Scientist: The target is a sulfotransferase domain-containing protein from Campylobacter concisus, possibly just one domain of it: IDNLKVIVVDRDPRDLFLLNETHWNGASYICDTTNVYEYINWYKTMREHRKIEEKNNNVVYIMIEELIYEYDKSLECLYKFLGLAKDEHINKRQYFNPDVSKNWTRLWEKYPEYKKEVEIIMEHLNEYCYK

The starting design is a 94-residue minibinder: HRRYDIESATLRFDPDDGASVTVTITLRDDDGRRLTIVIIIYGFPFDDDDDPLVFVFDVDDDVLVVVIGRDDGEIYAVISLRDDDVVPLYEPIN

Modelled complex:
């Protein structure tokens, strides 16, 4: 392979927890999130495994929240990473509506019944939370 | 300037690896050199009504568009390089 570039998109651990608890219809796609400490260990392991690869110039990490809230800036960063020219003529918003996608962020504000779990997640995974 | 063609494209959903969606695209130029782009999205459970993610890349004079979304219980990706080089991919969510 002459040139390999990897783009990894991550999600805020509070939203990932709540998506698994509330929106995936009880399907557990990640781990048993009914035990928040087991989830924290799982998330930490997933992110720490990828931190080793983060020192590789052929891998870039971006948060989905950056794509939602700062789409044009995020794409500019990806253009530079890939060694590609920025295209100023494409209306990217015709395919991506951040107003709808924002409904999947900051879920802790919509589910106060999970306040305790979210606080524990923030205590242990603060470095991975989107600012 | 280089002219690229899509040599291969794959879509994979792995519920056991962070509910990850992986799109792999290999472009090949006139000299046989390859550029492989891998997009890995963790925690991917778009609803059928959600916006797809769209990545737009200029590849020399061509435009590569990668659309990744969910529809009717499947994860899909549409990879387009120029008007006439479109690759639709589908992966069931179980």
């Amino acid at each position: 392979i002459d040139n390999l570039k990897v783009i990894v998109v991550d999600r805020d651990p509070r939203d990932l927890f709540l998506l698994n608890e509330t929106h995936w219809n009880g399907a557990s796609y990640i781990c048993d999130t009914t035990n928040v400490y087991e989830y924290i260990n799982w998330y930490k392991t997933m992110r720490e495994h990828r931190k080793i690869e983060e020192k590789n110039n052929n891998v870039v990490y971006i948060m989905i929240e950056e794509l939602i809230y700062e789409y044009d800036k995020s794409l500019e960063c990806l253009y530079k990473f890939l060694g590609l020219a920025k295209d100023e003529h494409i209306n990217k918003r015709q395919y991506f509506n951040p107003d709808v996608s924002k409904n999947w962020t900051r879920l802790w504000e919509k589910y106060p019944e999970y306040k305790k779990e979210v606080e524990i997640i923030m205590e242990h995974l603060n470095e991975y939370c989107y600012k | 300037h280089r002219r690229y063609d899509i040599e291969s494209a794959t879509l994979r959903f792995d519920p056991d690896d962070g509910a990850s969606v992986t799109v792999t695209i290999t472009l090949r130029d006139d000299d046989g050199r390859r550029l492989t782009i891998v997009i890995i999205i963790y925690g991917f459970p778009f609803d059928d009504d959600d916006d797809p993610l769209v990545f737009v890349f200029d590849v020399d004079d061509d435009v590569l568009v990668v659309v990744i979304g969910r529809d009717d219980g499947e994860i899909y990706a549409v990879i387009s390089l120029r008007d006439d080089d479109v690759v639709p991919l589908y992966e069931p969510i179980n």

How does it sit?

Colleague: Every structure and outcome here is predicted, with no binding measurements involved. The binder's third strand pairs backbone to backbone with target Asn3 through Val9. Its fourth strand lays Phe55 and Phe57 against a leucine-rich target patch, and the loop between these strands reaches target Arg11, Trp24 and Trp104.

Scientist: Binder Phe55 rests on target Leu67 and Leu78, and Phe57 on target Tyr79, Leu82 and Leu84. Does Phe55Met + Phe57Leu improve binding, or is it a liability?

Colleague: It's a predicted liability. Met55 only grazes target Leu78, and Leu57 keeps only target Leu82. The smaller side chains probably cover this hydrophobic patch less fully. Only an improved candidate replaces the parent, our best design so far, so the starting design stays.

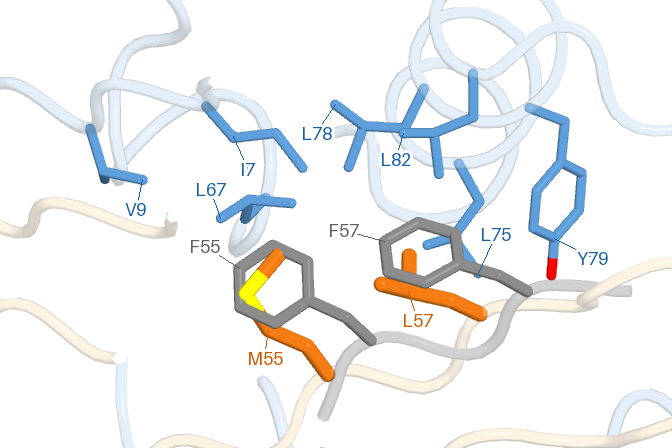
Phe55Met + Phe57Leu near target Leu67, Leu78, Tyr79 and Leu82, with old side chains gray, new ones orange and target residues blue. Only one of the repeated predictions is pictured each time, with dashes for its possible hydrogen bonds; only those that persist from model to model count as bonds in the text.

Scientist: Binder Gly32, in the third strand, brushes target Asp2, while Val63, in the fifth, meets target Ile90. Is Gly32His + Val63Met worse at binding than the parent?

Colleague: No, it is predicted to be equivalent. Both contacts persist, and the extra bulk seems to find nothing more to grip.

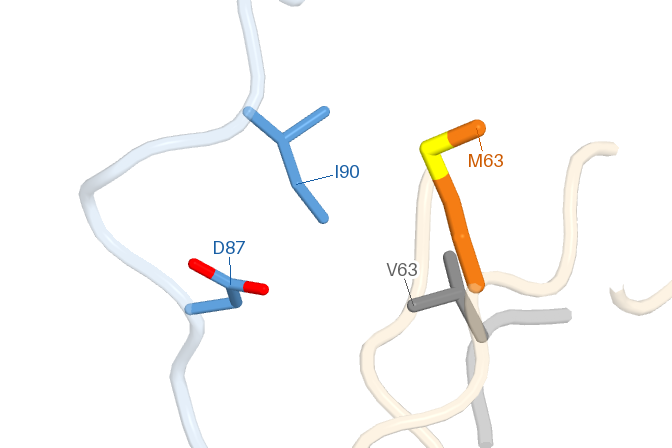
Val63Met beside target Asp87 and Ile90.

Scientist: Binder loop residue Phe46 lightly touches target Arg11 and Ile64, and Phe55 sits on target Leu67 and Leu78. Predict the outcome of Phe46Met + Phe55Met on complex formation.

Colleague: It is predicted to be unaffected. Both methionines make only glancing contacts. Since Phe55Met is tolerated here, suspicion for the earlier loss falls on Phe57Leu, though neither is tested alone.

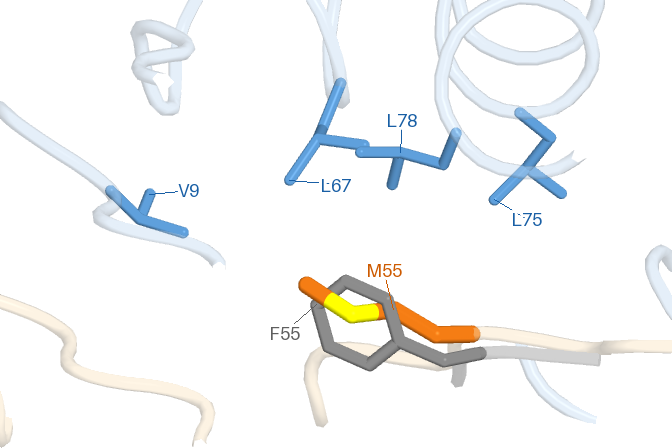
Phe55Met among target Val9, Leu67, Leu75 and Leu78.

Scientist: Binder Ile37, in the pairing strand, skims target Lys5, Ile7 and Leu82. Can you tell me whether Ile37Tyr improves or worsens binding?

Colleague: It worsens predicted binding greatly. Tyr37 lies against target Lys5, but binder Ile39 loses its packing with target Ile7, and binder Phe55 leaves target Leu67 and Leu78 for Ile7. The ring seems too bulky to fit without disturbing its neighbours.

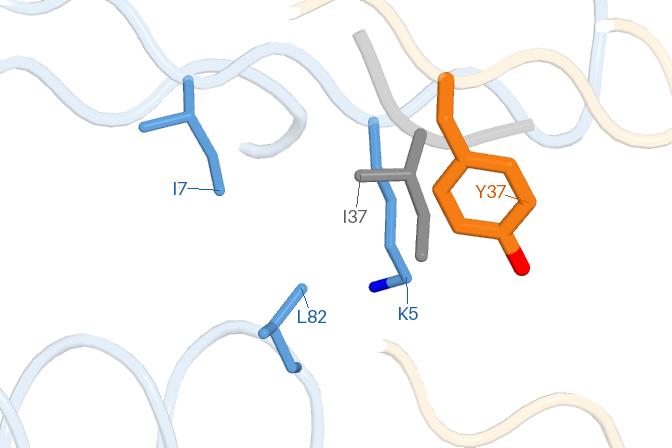
Ile37Tyr beside target Lys5, Ile7 and Leu82.

Scientist: Binder loop residue Pro15 meets target Tyr29. Binder Ile40 leans on target Val6 and pairs with Ile7 and Val9. Does Pro15Asp + Ile40Val improve binding, or is it a liability?

Colleague: Neither; it's modelled as neutral. Asp15 only brushes target Tyr29, and Val40 gives up target Val6. The backbone hydrogen bonds survive, and they may matter more.

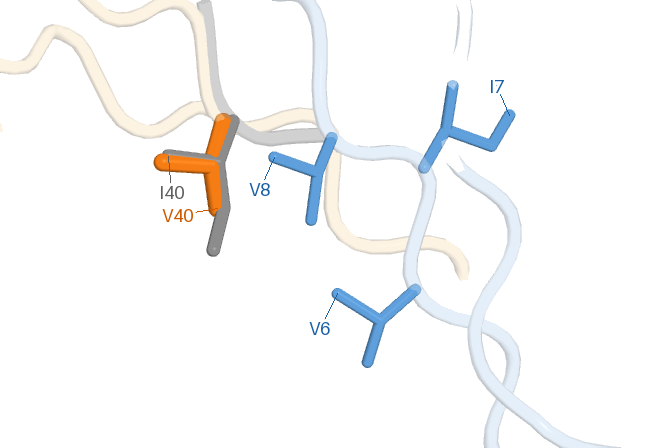
Ile40Val opposite target Val6, Ile7 and Val8.

Scientist: Binder Ala19, in the second strand, touches target Trp24. Is Ala19Leu worse at binding than the parent?

Colleague: No, the prediction is about the same. The leucine keeps that contact and adds target Leu19, while binder Phe13 and Ile93 also reach target Trp24. The contacts don't explain why this brings no gain.

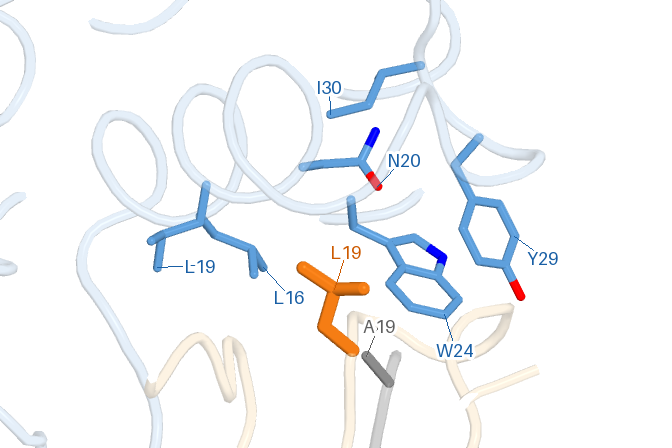
Ala19Leu near target Leu19, Trp24 and Tyr29.

Scientist: Binder Phe57 covers target Tyr79, Leu82 and Leu84. What do you predict Phe57Trp does to complex formation?

Colleague: It is expected to make little difference. Trp57 holds both leucines but loses target Tyr79, and binder Phe55 loses target Leu67. Another large aromatic appears to be an adequate substitute.

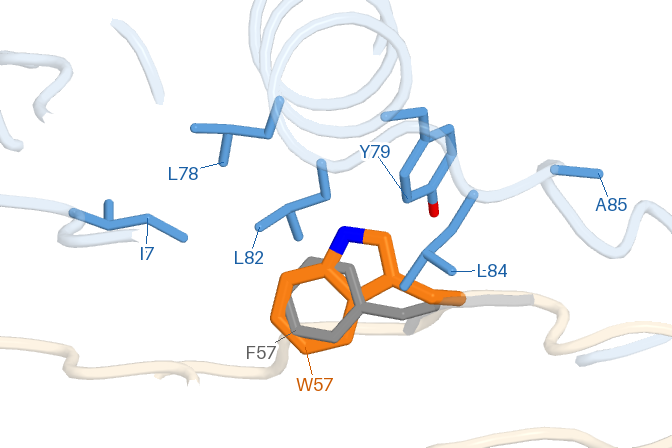
Phe57Trp near target Tyr79, Leu82 and Leu84.

Scientist: Binder Ile40 still leans on target Val6, and binder loop residue Asp50 lies against target Trp104, hydrogen-bonding to it. Does Ile40Arg + Asp50Glu improve or worsen binding?

Colleague: It improves predicted binding, and this candidate becomes the parent. Arg40 keeps the strand pairing and forms a salt bridge with target Glu53. Glu50 stays against target Trp104 without the hydrogen bond. The new charge pair may help, but the two changes can't be separated.

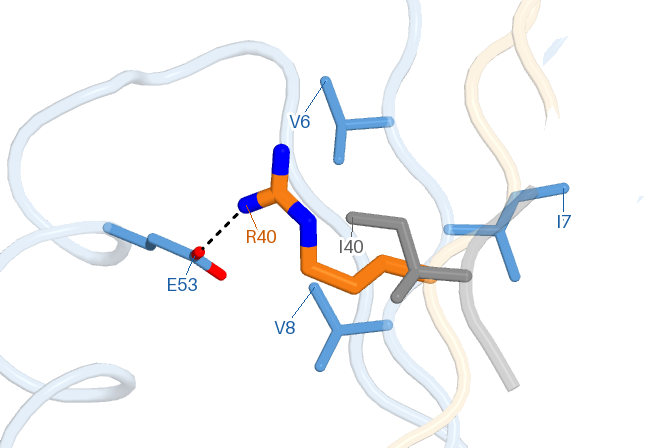
Ile40Arg with target Val6, Ile7, Val8 and Glu53.

Scientist: Binder Ile39, in the pairing strand, now just grazes target Ile7 and Val9, and binder loop residue Asp83 grazes target Tyr95. Is Ile39Phe + Asp83Leu an improvement or a liability?

Colleague: It's predicted to be a severe liability. The binder can't be placed reliably, so there are no new contacts to interpret. A ring might crowd the paired strands, or losing the aspartate might unsettle its loop.

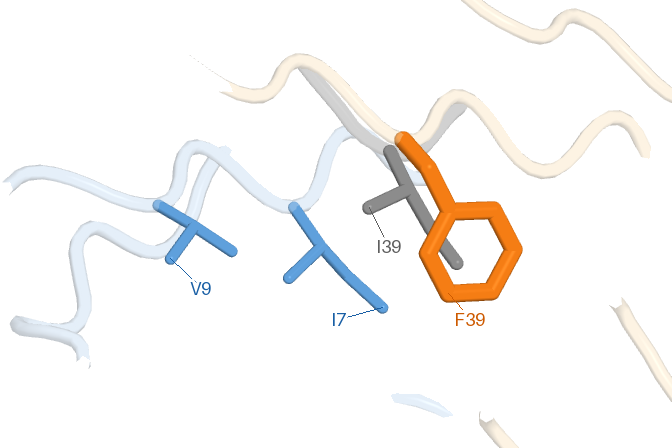
Ile39Phe with target Ile7 and Val9.

Scientist: Binder loop residue Phe44 has no consistent target contact. Is Phe44Ala worse at binding than the parent?

Colleague: No, it is computed to be equivalent. Ala44 has no lasting contact either, which suggests the ring contributes little in this parent.

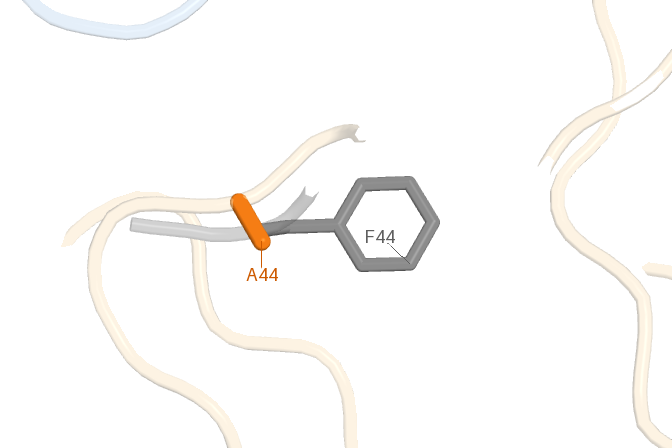
Phe44Ala, with no target residue close enough to draw.

Scientist: In that loop, Phe46 now hydrogen-bonds through its backbone to target Trp24, and Asp47 touches target Trp104. Predict the effect of Phe46Asp + Asp47Ser on complex formation.

Colleague: It is predicted to be unaffected. Asp46 settles against target Trp24, while Ser47 has no steady partner. Neither original side chain seems essential.

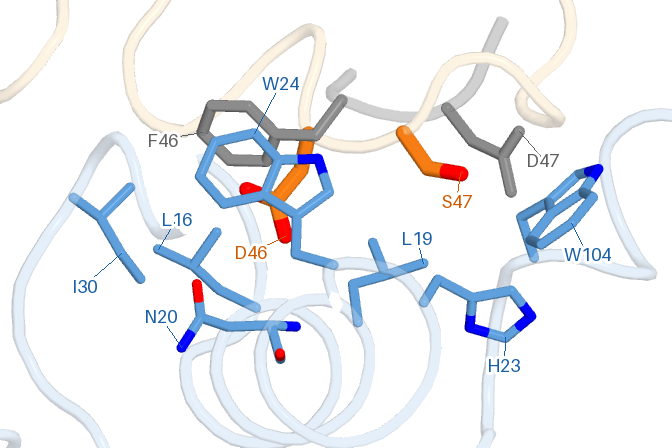
Phe46Asp + Asp47Ser near target His23, Trp24 and Trp104.

Scientist: Further along the binder loop, Asp51 touches target Val100. Can you tell me whether Asp51Pro improves or worsens binding?

Colleague: It improves it in the prediction, and is carried forward. Pro51 nestles against target Val100, Ser101 and Trp104. Nearby, binder Gly43 gains a backbone hydrogen bond to target Arg11, and binder Phe44 reaches target Ile64. Proline's nonpolar ring probably suits the valine and tryptophan better than a charge does, and may steady the loop.

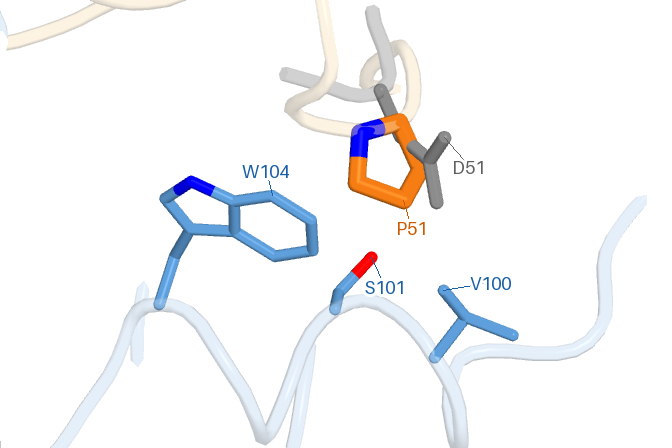
Asp51Pro beside target Val100, Ser101 and Trp104.

Scientist: Binder Phe46 now lies against target Leu16, Leu19, Asn20, Trp24 and Ile30, and binder Phe57 against target Leu78, Tyr79 and Leu82. Does Phe46Pro + Phe57Leu improve binding, or is it a liability?

Colleague: It's a large predicted liability. Pro46 makes no lasting contact, Leu57 loses target Leu78, and binder Phe44 leaves target Ile64. Proline may force an unsuitable backbone shape here, but both candidates carrying Phe57Leu fare worse, so either change could contribute.

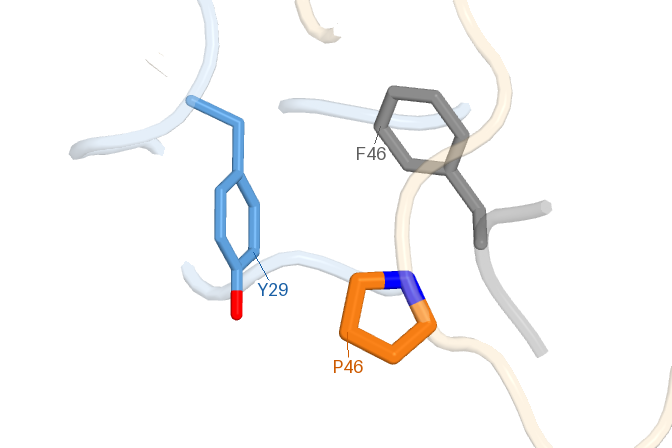
Phe46Pro with target Tyr29, the old binder laid onto the new pose.

Scientist: Binder Asp58, in the fourth strand, touches target His89 and Ile90, while binder loop residue Asp61 has no steady partner. Is Asp58Pro + Asp61Gly worse at binding than the parent?

Colleague: No, it is predicted to be better, and becomes the parent. Pro58 rests on target Tyr79 and Asp87, and Gly61 brushes that same aspartate. Removing negative charges near it plausibly eases repulsion, and the proline's packing may help too. Neither change can take sole credit.

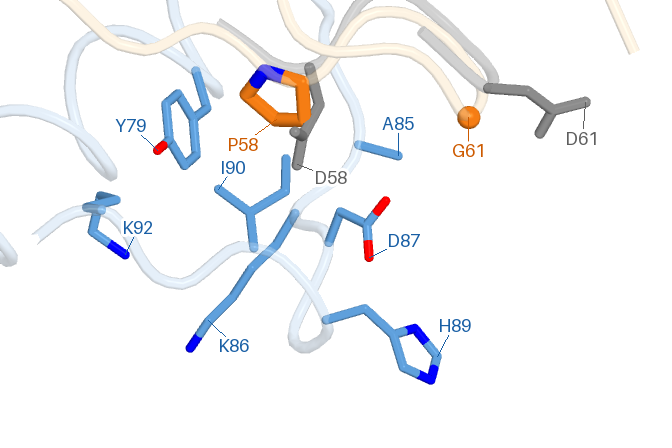
Asp58Pro + Asp61Gly near target Tyr79, Asp87, His89 and Ile90.

Scientist: Binder Phe46 contacts target Leu16, Leu19 and Asn20, and binder Pro58 has target Tyr79 and Asp87. Predict the outcome of Phe46Trp + Pro58Phe on complex formation.

Colleague: Complex formation is predicted to be disfavoured. Trp46 adds target Trp24 and Ile30, but Phe58 loses target Tyr79. Giving up proline's fit may outweigh the added contacts, though the tryptophan could carry its own cost.

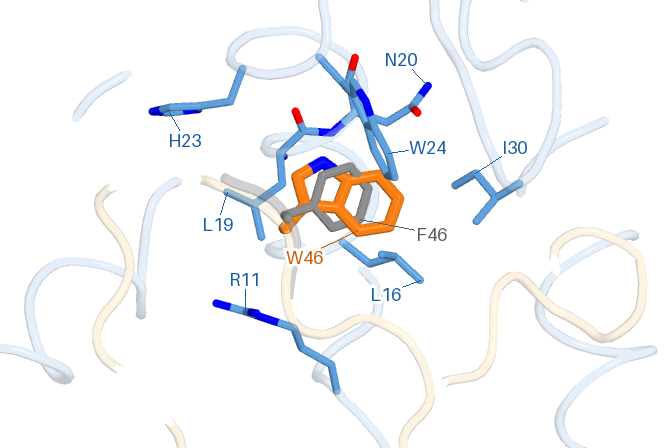
Phe46Trp among target Leu16, Leu19, Asn20, Trp24 and Ile30.

Scientist: Binder Phe13, in the first strand, rests on target Tyr29, and binder loop residue Asp49 on target Trp104. Does Phe13Gln + Asp49Tyr improve or worsen binding?

Colleague: It worsens modelled binding sharply. Gln13 lets go of target Tyr29, whereas Tyr49 still meets target Trp104. The lost contact between aromatic rings is the likelier cause, although Asp49Tyr can't be cleared.

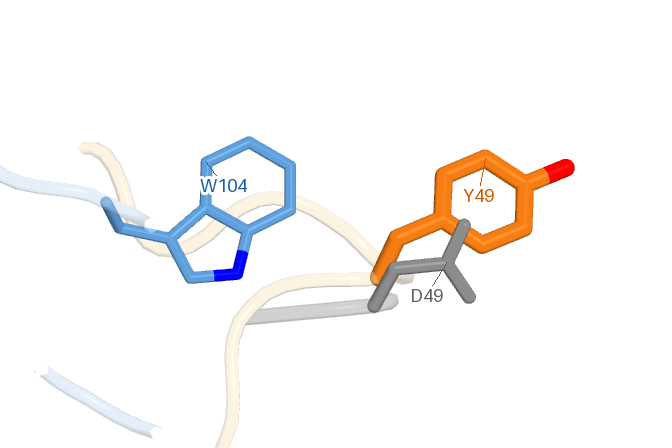
Asp49Tyr beside target Trp104.

Scientist: In this parent, binder Arg40 pairs with target Ile7 and Val9 but shows no salt bridge. Binder Phe46 still contacts target Leu16, Leu19 and Asn20. Does Arg40Ile + Phe46Gly improve binding, or is it a liability?

Colleague: Neither; it's predicted to be neutral. Ile40 regains target Val6, binder Ile39 regains target Ile7, and the Gly46 backbone hydrogen-bonds to target Trp24. These gains may offset the missing ring, or neither old side chain may matter much.

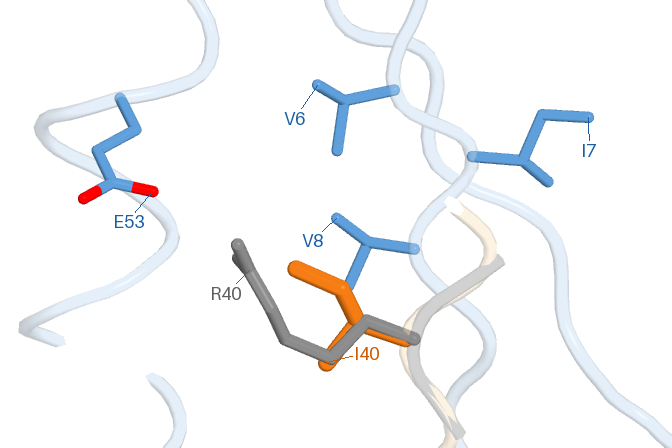
Arg40Ile with target Val6, Ile7, Val8 and Glu53.

Scientist: Which design is best overall?

Colleague: The one carrying Ile40Arg + Asp50Glu + Asp51Pro + Asp58Pro + Asp61Gly: HRRYDIESATLRFDPDDGASVTVTITLRDDDGRRLTIVIRIYGFPFDDDEPPLVFVFPVDGDVLVVVIGRDDGEIYAVISLRDDDVVPLYEPIN

Its predicted binding is far better than the starting design's, and its interface is modelled with confidence, including a salt bridge from binder Glu50 to target Arg11.

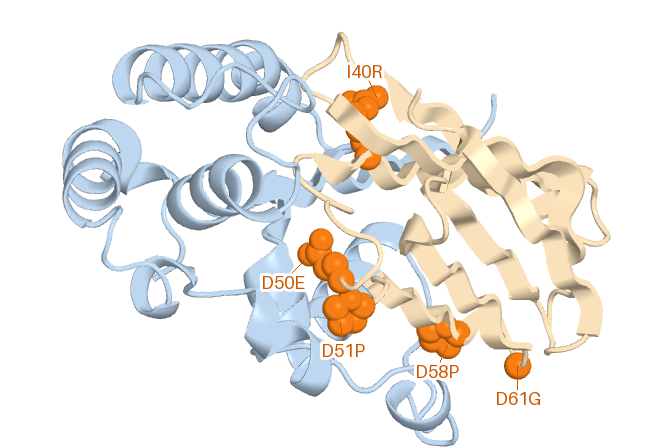
The whole final complex, with the target pale blue, the binder pale orange and side chains that differ from the start as orange spheres.

Scientist: So what does this target want from a binder?

Colleague: The predictions favour a strand, binder residues 34 to 42, paired with target Asn3 through Val9. They support keeping isoleucine at binder positions 37 and 39, while position 40 accepts isoleucine, valine or arginine. They also favour a large aromatic at binder position 57 for the patch around target Leu82, a hydrophobic partner at binder position 55, and probably binder Phe13 against target Tyr29.

Proline at binder position 51, facing target Val100 and Trp104, is the one gain traced to a single change. Binder Arg40 with Glu50 is favoured as a pair, as is Pro58 with Gly61 in place of acids near target Asp87.

The predictions argue against tyrosine at binder position 37. Less certainly, because they come paired with other changes, they argue against binder Phe39, Leu83, Leu57, Pro46, Phe58 and Gln13. Binder position 46 otherwise tolerates side chains as different as methionine, aspartate and glycine, and extra bulk at binder positions 19, 32 and 63 brings no predicted benefit.